Our target was a DUF4168 domain-containing protein from an unclassified member of the Leptolyngbyaceae, and the sequence here may be just one domain of it. The site was a largely helical surface that mixed hydrophobic and charged side chains.

The target sequence: MANAALVTLLLFITARPKLNATATAFESAEAVNLKQAQREVGRNSFTFLCSDRRDDYIETGARFVELQLDLALSQTGLLNQAKETLQGSSAIAFDQFCADLANAAGSQTAPDRLALYQDLAASSAEVFQQVRPAFNRFYQSLSAQQQQELDQMLNAGSQ

The starting design, a 93-residue minibinder: DSLLLERLERLKEKYENGEGSDEKFIEFQRIVAEELIAQLREARAAGDEEAIARAMAEKKLVIAAVKKLEAAPPEEVAEIIEEYIEKYEKLFG

In silico complex, binder last:
Amino acid sequence: MANAALVTLLLFITARPKLNATATAFESAEAVNLKQAQREVGRNSFTFLCSDRRDDYIETGARFVELQLDLALSQTGLLNQAKETLQGSSAIAFDQFCADLANAAGSQTAPDRLALYQDLAASSAEVFQQVRPAFNRFYQSLSAQQQQELDQMLNAGSQ
Amino acid sequence: DSLLLERLERLKEKYENGEGSDEKFIEFQRIVAEELIAQLREARAAGDEEAIARAMAEKKLVIAAVKKLEAAPPEEVAEIIEEYIEKYEKLFG
Repeated sequence: MANAALVTLLLFITARPKLNATATAFESAEAVNLKQAQREVGRNSFTFLCSDRRDDYIETGARFVELQLDLALSQTGLLNQAKETLQGSSAIAFDQFCADLANAAGSQTAPDRLALYQDLAASSAEVFQQVRPAFNRFYQSLSAQQQQELDQMLNAGSQ
Repeated sequence: DSLLLERLERLKEKYENGEGSDEKFIEFQRIVAEELIAQLREARAAGDEEAIARAMAEKKLVIAAVKKLEAAPPEEVAEIIEEYIEKYEKLFG
């Protein structure tokens, strides 16, 4: 069964391009399947999640979906609800993690870092839980052709 | 139109001067996508089939440019933006 709602969240989060050929070789982002894409938000997940431009990344991803799918106004309204939920839930879930990561640079033990990653996983699950209802409403407003295009965008996330 | 092209020229110069970041998708997409969405919405509300066709042609240019930028190292970004500007001007100039 498709995880289209979760794959669209990854598109919103991973709107940034690859950094360079070396980063492209390291990440293998072009070959990731849906499950791996949910865990690997582009070439550097923490750069996106902790950027002070995170909300801009999410906004730009939503505008590209709007453009690509040629959305009607009602569909754009539902997309914007999902976008705003993602922006809000991401702030709640990730701002503390990003502060802790920045404060820990060069001074934390391996167990401390593992605890940070455990917290990140829990926060990510909470974000998806909050966003999925809004994303599912948006997805259900799409025609079959629009749904196929959105699914293809997420499968080809390295475009 | 002229504001769009001015913003794209400034972005191109940023990369020419080595001031570009790994955020080239975000900056390019914001500049072109917002304007194009507004154009499509306006053209459809007016029933202006010629404006719709022009906006759909621009959509193809945007998608092609984004694909090139995705694959490009930073030193090639300015050339790709210049190529987009030239194609845009030929289409709408």

Every structure and every gain or loss in binding that you will meet came from computation, and none was seen in an experiment. Each variant was built on, and compared with, the best design up to that point, which I'll call the template. Mutations were always in the binder, and the residues they touched belonged to the target.

## Variant 1

We began with I26T+R41E. On the binder's second helix, I26 rested against target A15, Y57 and T60, while R41 formed a salt bridge with E66 and touched L73. By the score, this variant was inferior, and it had no reliable docked structure. Threonine offered less hydrophobic surface, and glutamate would have faced another acid, so either could have hurt.

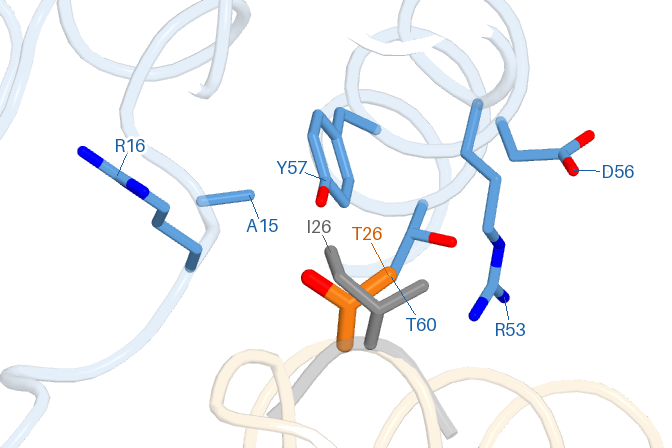
I26T overlaid on the template's pose near target A15, Y57 and T60, with the old side chain gray, the new one orange and target residues blue. Only one of the repeated predictions is pictured each time, with dashes for its possible hydrogen bonds; the text follows the consensus of the predictions, so the two can differ.

## Variant 2

Next came E23V+I81V. Binder E23 paired with target R53, and both hydrogen-bonded to and lay against Y57. I81, in helix 4, had no lasting contact. The variant scored as superior and became the template.

V23 kept only the packing on Y57. Elsewhere, binder A33 gained target R63 and L67, and R30 no longer sat beside the like-charged R53, although D22 lost its salt bridge to R16. Those adjustments may have outweighed the lost polar bonds, but neither mutation could be credited alone.

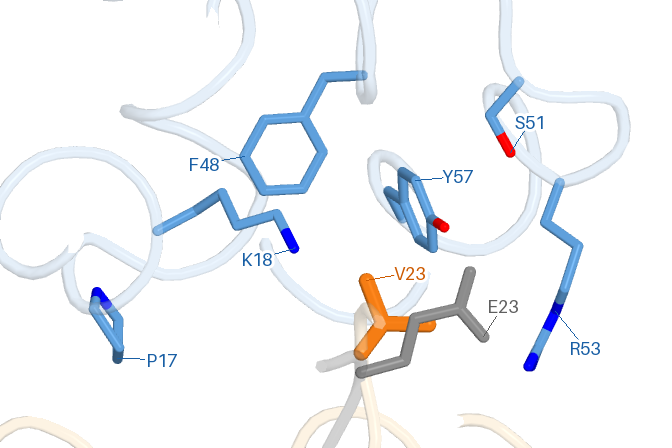
E23V beside target R53 and Y57.

## Variant 3

In E34A+L40D, both on helix 2, the old glutamate leaned on target R63 and the leucine just grazed D70. The score put this far below the template, and the binder's placement became uncertain. An aspartate near D70 plausibly brought repulsion, while alanine would have offered R63 little.

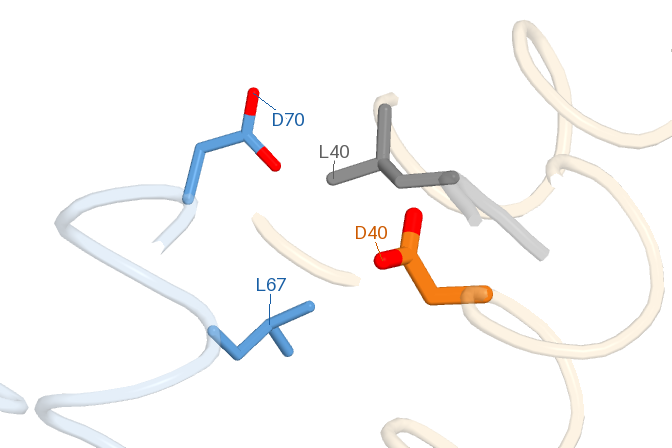
L40D with target L67 and D70.

## Variant 4

I26V+R30K+L36I made conservative swaps along helix 2. I26 had touched target Y57 and T60, R30 had touched E59 and T60, and L36 lay on L67. The result was inferior by the score.

The pose moved. V26 and I36 kept their partners, but K30 lost its packing and sat near positively charged target R53. That suggested that even a swap preserving charge could put it in a less welcome place.

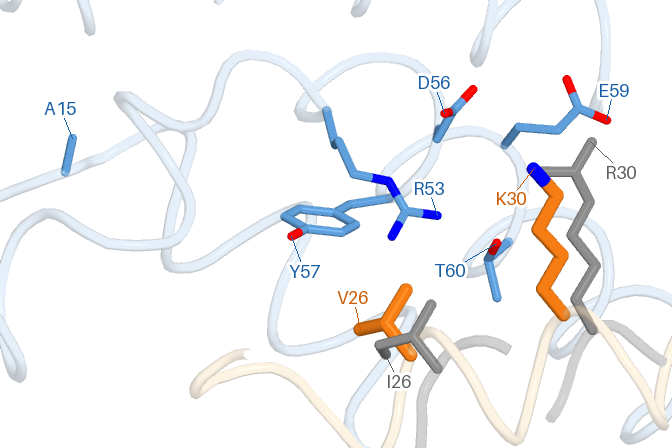
I26V and R30K among target R53, Y57, E59 and T60.

## Variant 5

Then we had V23K+K59M+E70G. V23 lay on target Y57. On helix 3, binder K59 packed against Q68 and hydrogen-bonded to its backbone, and E70 paired with R16. This one scored as far inferior, with no dependable pose. Methionine could not replace lysine's hydrogen bond, glycine gave up a salt bridge and tends to loosen helices, and K23 may have been repelled by target R53.

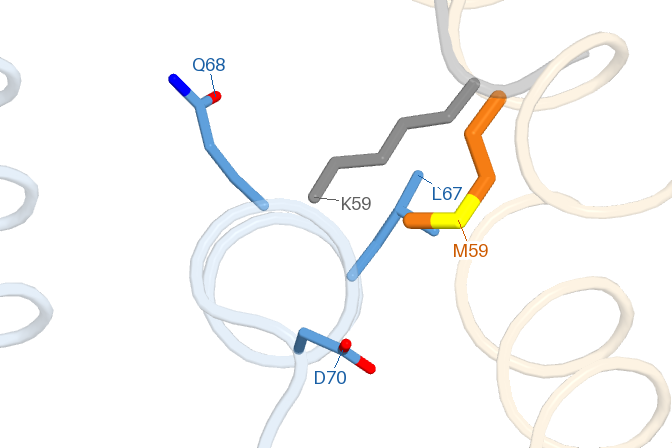
K59M overlaid on the template's pose, by target L67, Q68 and D70.

## Variant 6

F25Y+A33D changed a helix 2 phenylalanine that touched target P17 and an alanine tucked against R63 and L67. By the score it was much inferior, and no convincing complex emerged. An acid near R63 might sound attractive, but pressing a charge against L67 probably carried a cost. The tyrosine's share remained unknown.

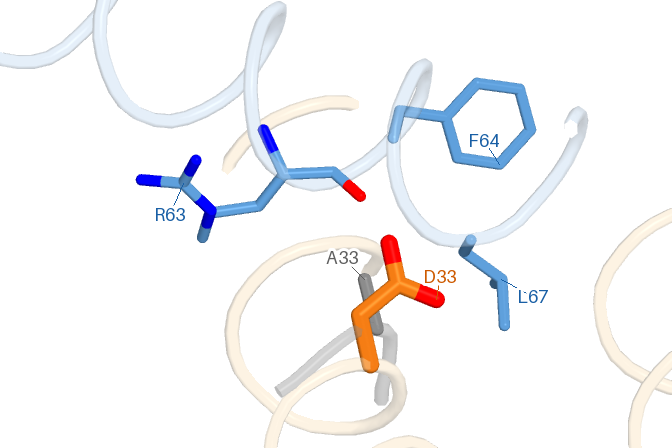
A33D overlaid on the template's pose, facing target R63, F64 and L67.

## Variant 7

V23L+I37F enlarged two hydrophobic residues, the valine on target Y57 and the isoleucine on E66 and L67. The variant was inferior by a wide margin in the score, and its docking was unresolved. Perhaps the rigid ring did not fit where isoleucine had, though the leucine could also have contributed.

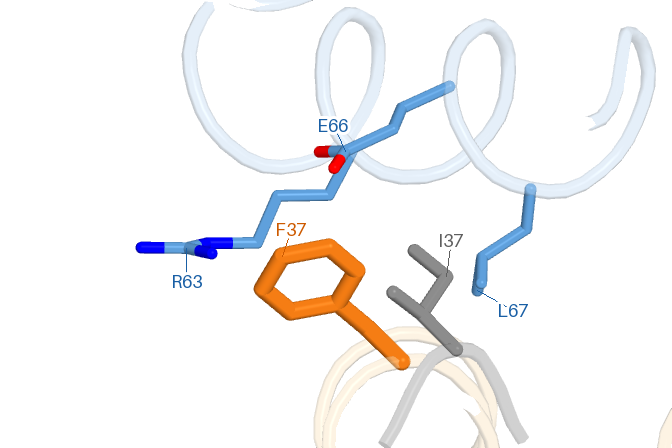
I37F against target R63, E66 and L67.

## Variant 8

With R30H+K59S, the binder exchanged an arginine lying along target E59 and T60 and the lysine bonded to the backbone of Q68. The score rated it far inferior, and the pose could not be trusted. Both replacements were shorter and largely uncharged, so they probably failed to reach the old partners.

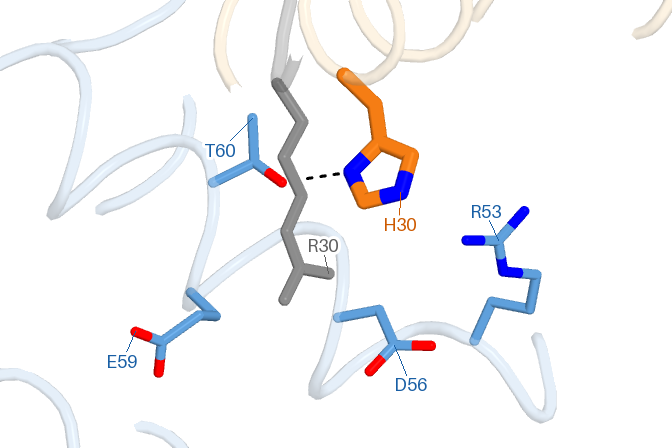
R30H near target D56, E59 and T60.

## Variant 9

Now take V23E+A33S+V62A. V23 touched target Y57, A33 touched R63 and L67, and V62, on helix 3, only brushed F64 and L67. This combination proved superior by the score and was carried forward.

E23 recovered its bonds to R53 and Y57, S33 kept R63 alone, and A62 had no stable contact. The pose shifted, bringing binder I63 onto target F64 and Q68, and I26 onto F48, while E70 lost R16. The smaller residue at 62 may have let helix 3 settle differently. Notice that removing and restoring E23 had each accompanied a gain, so we could not call it decisive.

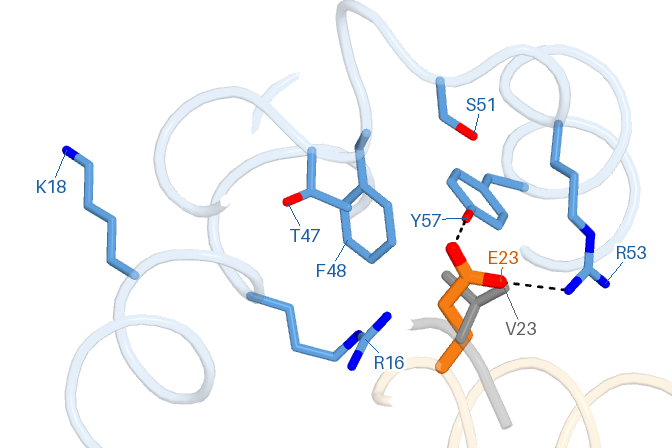
V23E with target F48, R53 and Y57.

## Variant 10

E23D+R44Q+M56L altered the glutamate bonded to target R53 and Y57, a helix 2 arginine paired with D70, and a helix 3 methionine at the fringe of D70. It came out far inferior on the score, without a well-defined pose. Glutamine could not keep the salt bridge to D70, and the shorter aspartate may have fitted its partners poorly.

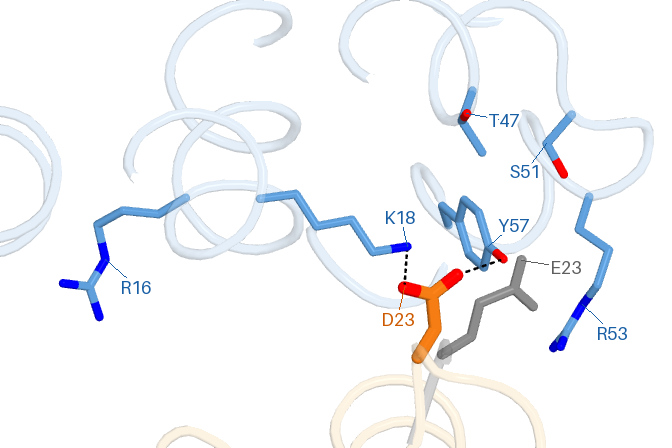
E23D near target R53 and Y57.

## Variant 11

R41Q+R44Y replaced the binder arginines that formed salt bridges with target E66 and D70, respectively. The score was far inferior to the template's, and the binder found no assured position. Both mutations removed positive charge facing an acidic patch, which was the likeliest explanation.

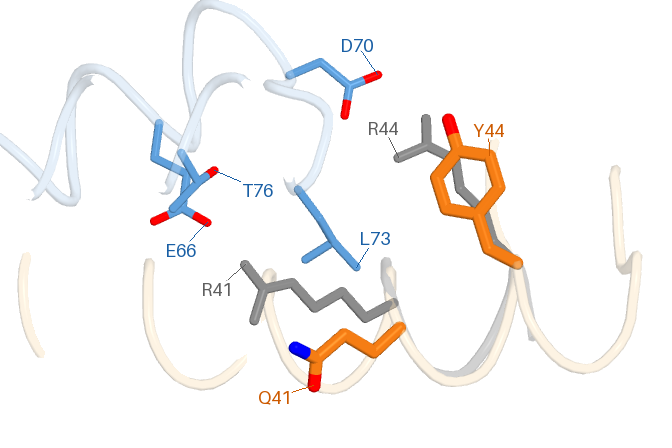
R41Q and R44Y overlaid on the template's pose, opposite target E66, D70 and L73.

## Variant 12

In I26S+S33A, the isoleucine had spanned target F48, Y57 and T60, and the serine had touched R63. Here the score marked the variant as greatly inferior.

S26 held only Y57, while A33 reached both R63 and L67. Since alanine had served in earlier templates, I'd suspect the lost hydrophobic bulk at 26.

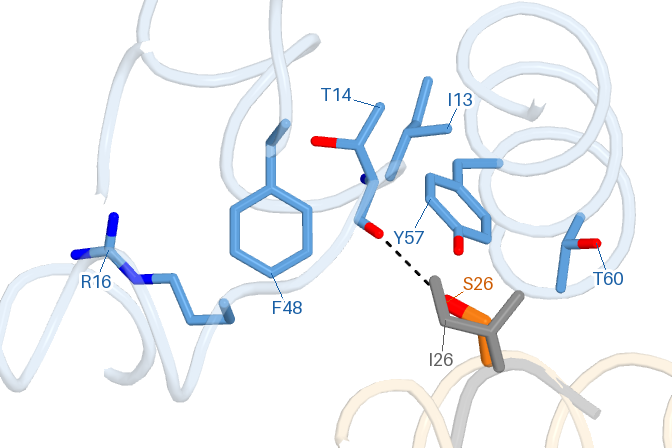
I26S near target F48, Y57 and T60.

## Variant 13

E19D+L69I involved a binder loop residue and a helix 3 residue, neither in regular contact with the target. The variant was superior by the score, so it became the template.

The new residues made no steady contacts either. The pose shifted, binder Q29 gained target T60, and E23 lost its hold on R53 and Y57. The contacts did not explain the improvement.

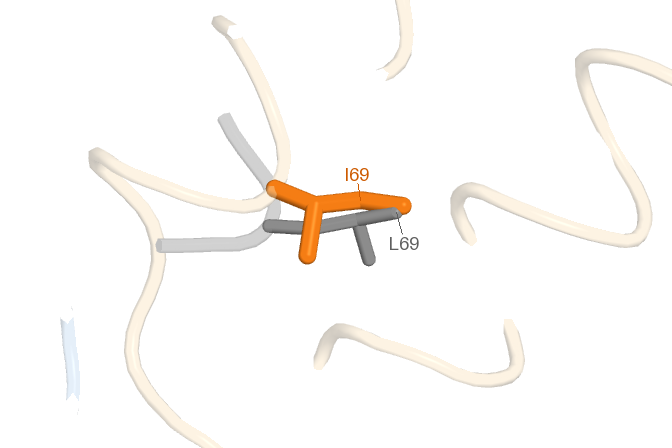
L69I, with no target residue near enough to be drawn.

## Variant 14

Q29I+I37H took us back to helix 2, where Q29 lay on target T60 and F64, and I37 on R63, E66 and L67. Far inferior was the score's verdict, and the docking was unreliable. Histidine, like phenylalanine earlier, put a ring at 37, hinting that this spot preferred an aliphatic shape, though neither was tested alone.

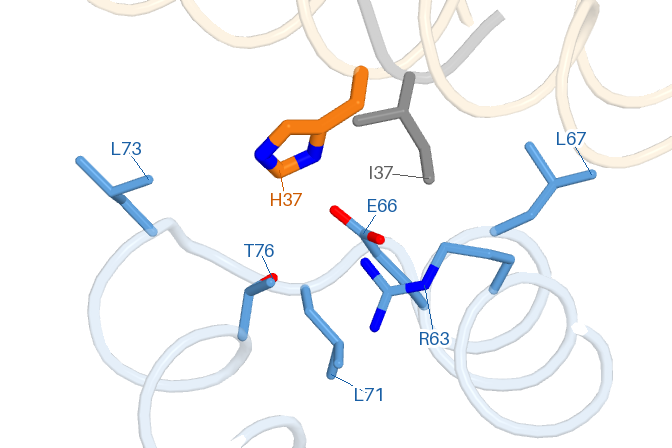
I37H beside target R63, E66 and L67.

## Variant 15

For S33L+K59A+E70Y, the starting points were S33 on target R63, K59 packed and backbone-bonded to L67 and Q68, and E70 skimming P17. The variant scored as strongly inferior.

Yet Y70 packed against target F12, I13 and R16 and hydrogen-bonded to their backbone, and L33 added F64. A59 kept only packing on L67. As the pose moved, binder E27 lost its salt bridge to R53, and E34 approached the like-charged target E59. The new contacts apparently could not make up for disturbing the established ones.

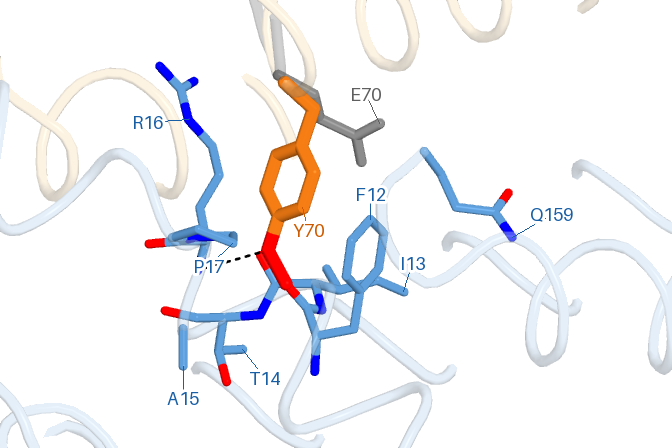
E70Y alongside target F12, I13, R16 and P17.

## Variant 16

I26L+I63M changed the binder isoleucine on target Y57 and T60 and the one on F64 and Q68. By the score, this was far inferior.

In a shifted pose, L26 traded T60 for F48, and M63 traded Q68 for L67. Binder E23 regained Y57, but Q29 lost T60. Shape seemed to matter beyond hydrophobicity, perhaps because it kept helix 2 seated on T60.

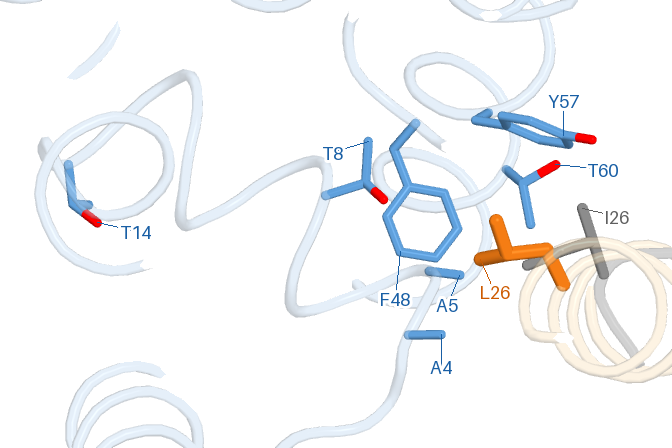
L26 replacing I26 near target F48, Y57 and T60.

## Variant 17

L40A+E70I concerned the margins of the interface: L40 lightly touched target L67 and D70, and binder E70 lightly touched P17. The score placed it as much inferior, with no credible pose. Such faint contacts did not account for that, although the mutations might have disturbed the binder's own helices.

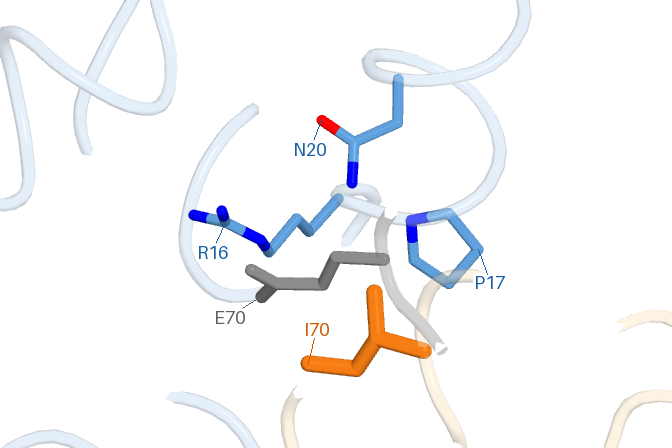
E70I near target R16, P17 and N20.

## Variant 18

In E23N+F25M+Q29R, E23 was only just in reach of target R53 and Y57, F25 rested on A15, and Q29 lay on T60 and F64. This variant scored as far inferior, and its placement was left in doubt. A long, charged arginine may have suited the F64 surface poorly, and methionine lacked the old ring's flat face.

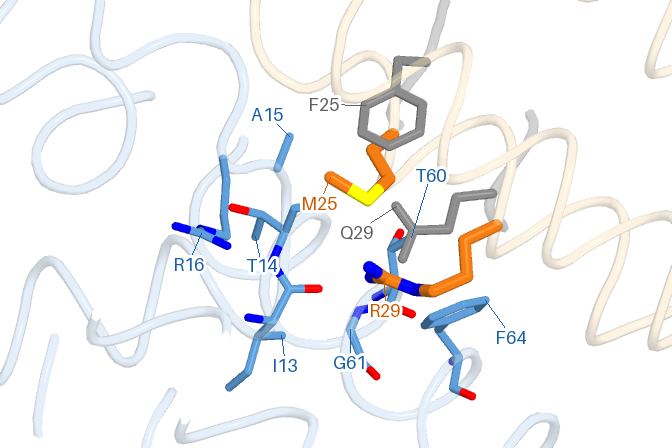
Q29R and F25M overlaid on the template's pose, near target A15, T60 and F64.

## What the target wanted

The best design was variant 13, which carried E19D+A33S+V62A+L69I+I81V relative to the start. It was far superior to that start by the score, and its interface was predicted with confidence.

Its sequence: DSLLLERLERLKEKYENGDGSDEKFIEFQRIVSEELIAQLREARAAGDEEAIARAMAEKKLAIAAVKKIEAAPPEEVAEIVEEYIEKYEKLFG

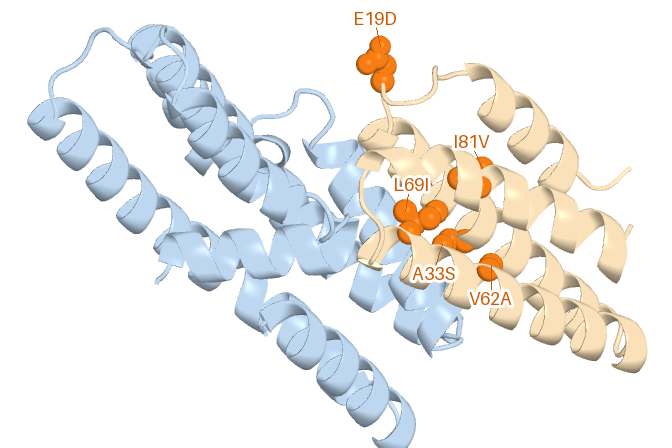
The whole final complex, with the target pale blue, the binder pale orange and side chains differing from the start as orange spheres.

Mutations always came in groups, so my advice on any single position is an inference. The predictions favored a binder whose second helix laid isoleucine at 26 on target Y57 and T60, and leucine at 36 and isoleucine at 37 on L67. Around these sat F25 on target A15, Q29 on T60 and F64, and a small, neutral residue at 33 against R63. From helix 3, binder I63 and V66 covered target F64.

They also favored complementary polar groups: binder E27 opposite target R53, R30 along E59 and T60, arginines at 41 and 44 opposite E66 and D70, and a lysine at 59 reaching the backbone of L67 and Q68. Position 23 accommodated either valine or glutamate.

What the predictions disfavored was shrinking or reshaping binder residue 26, putting rings at 37, placing bulk or charge at 33, shortening or neutralizing the lysine at 59, and facing the target's E66 and D70 with acids in place of arginines or nonpolar side chains.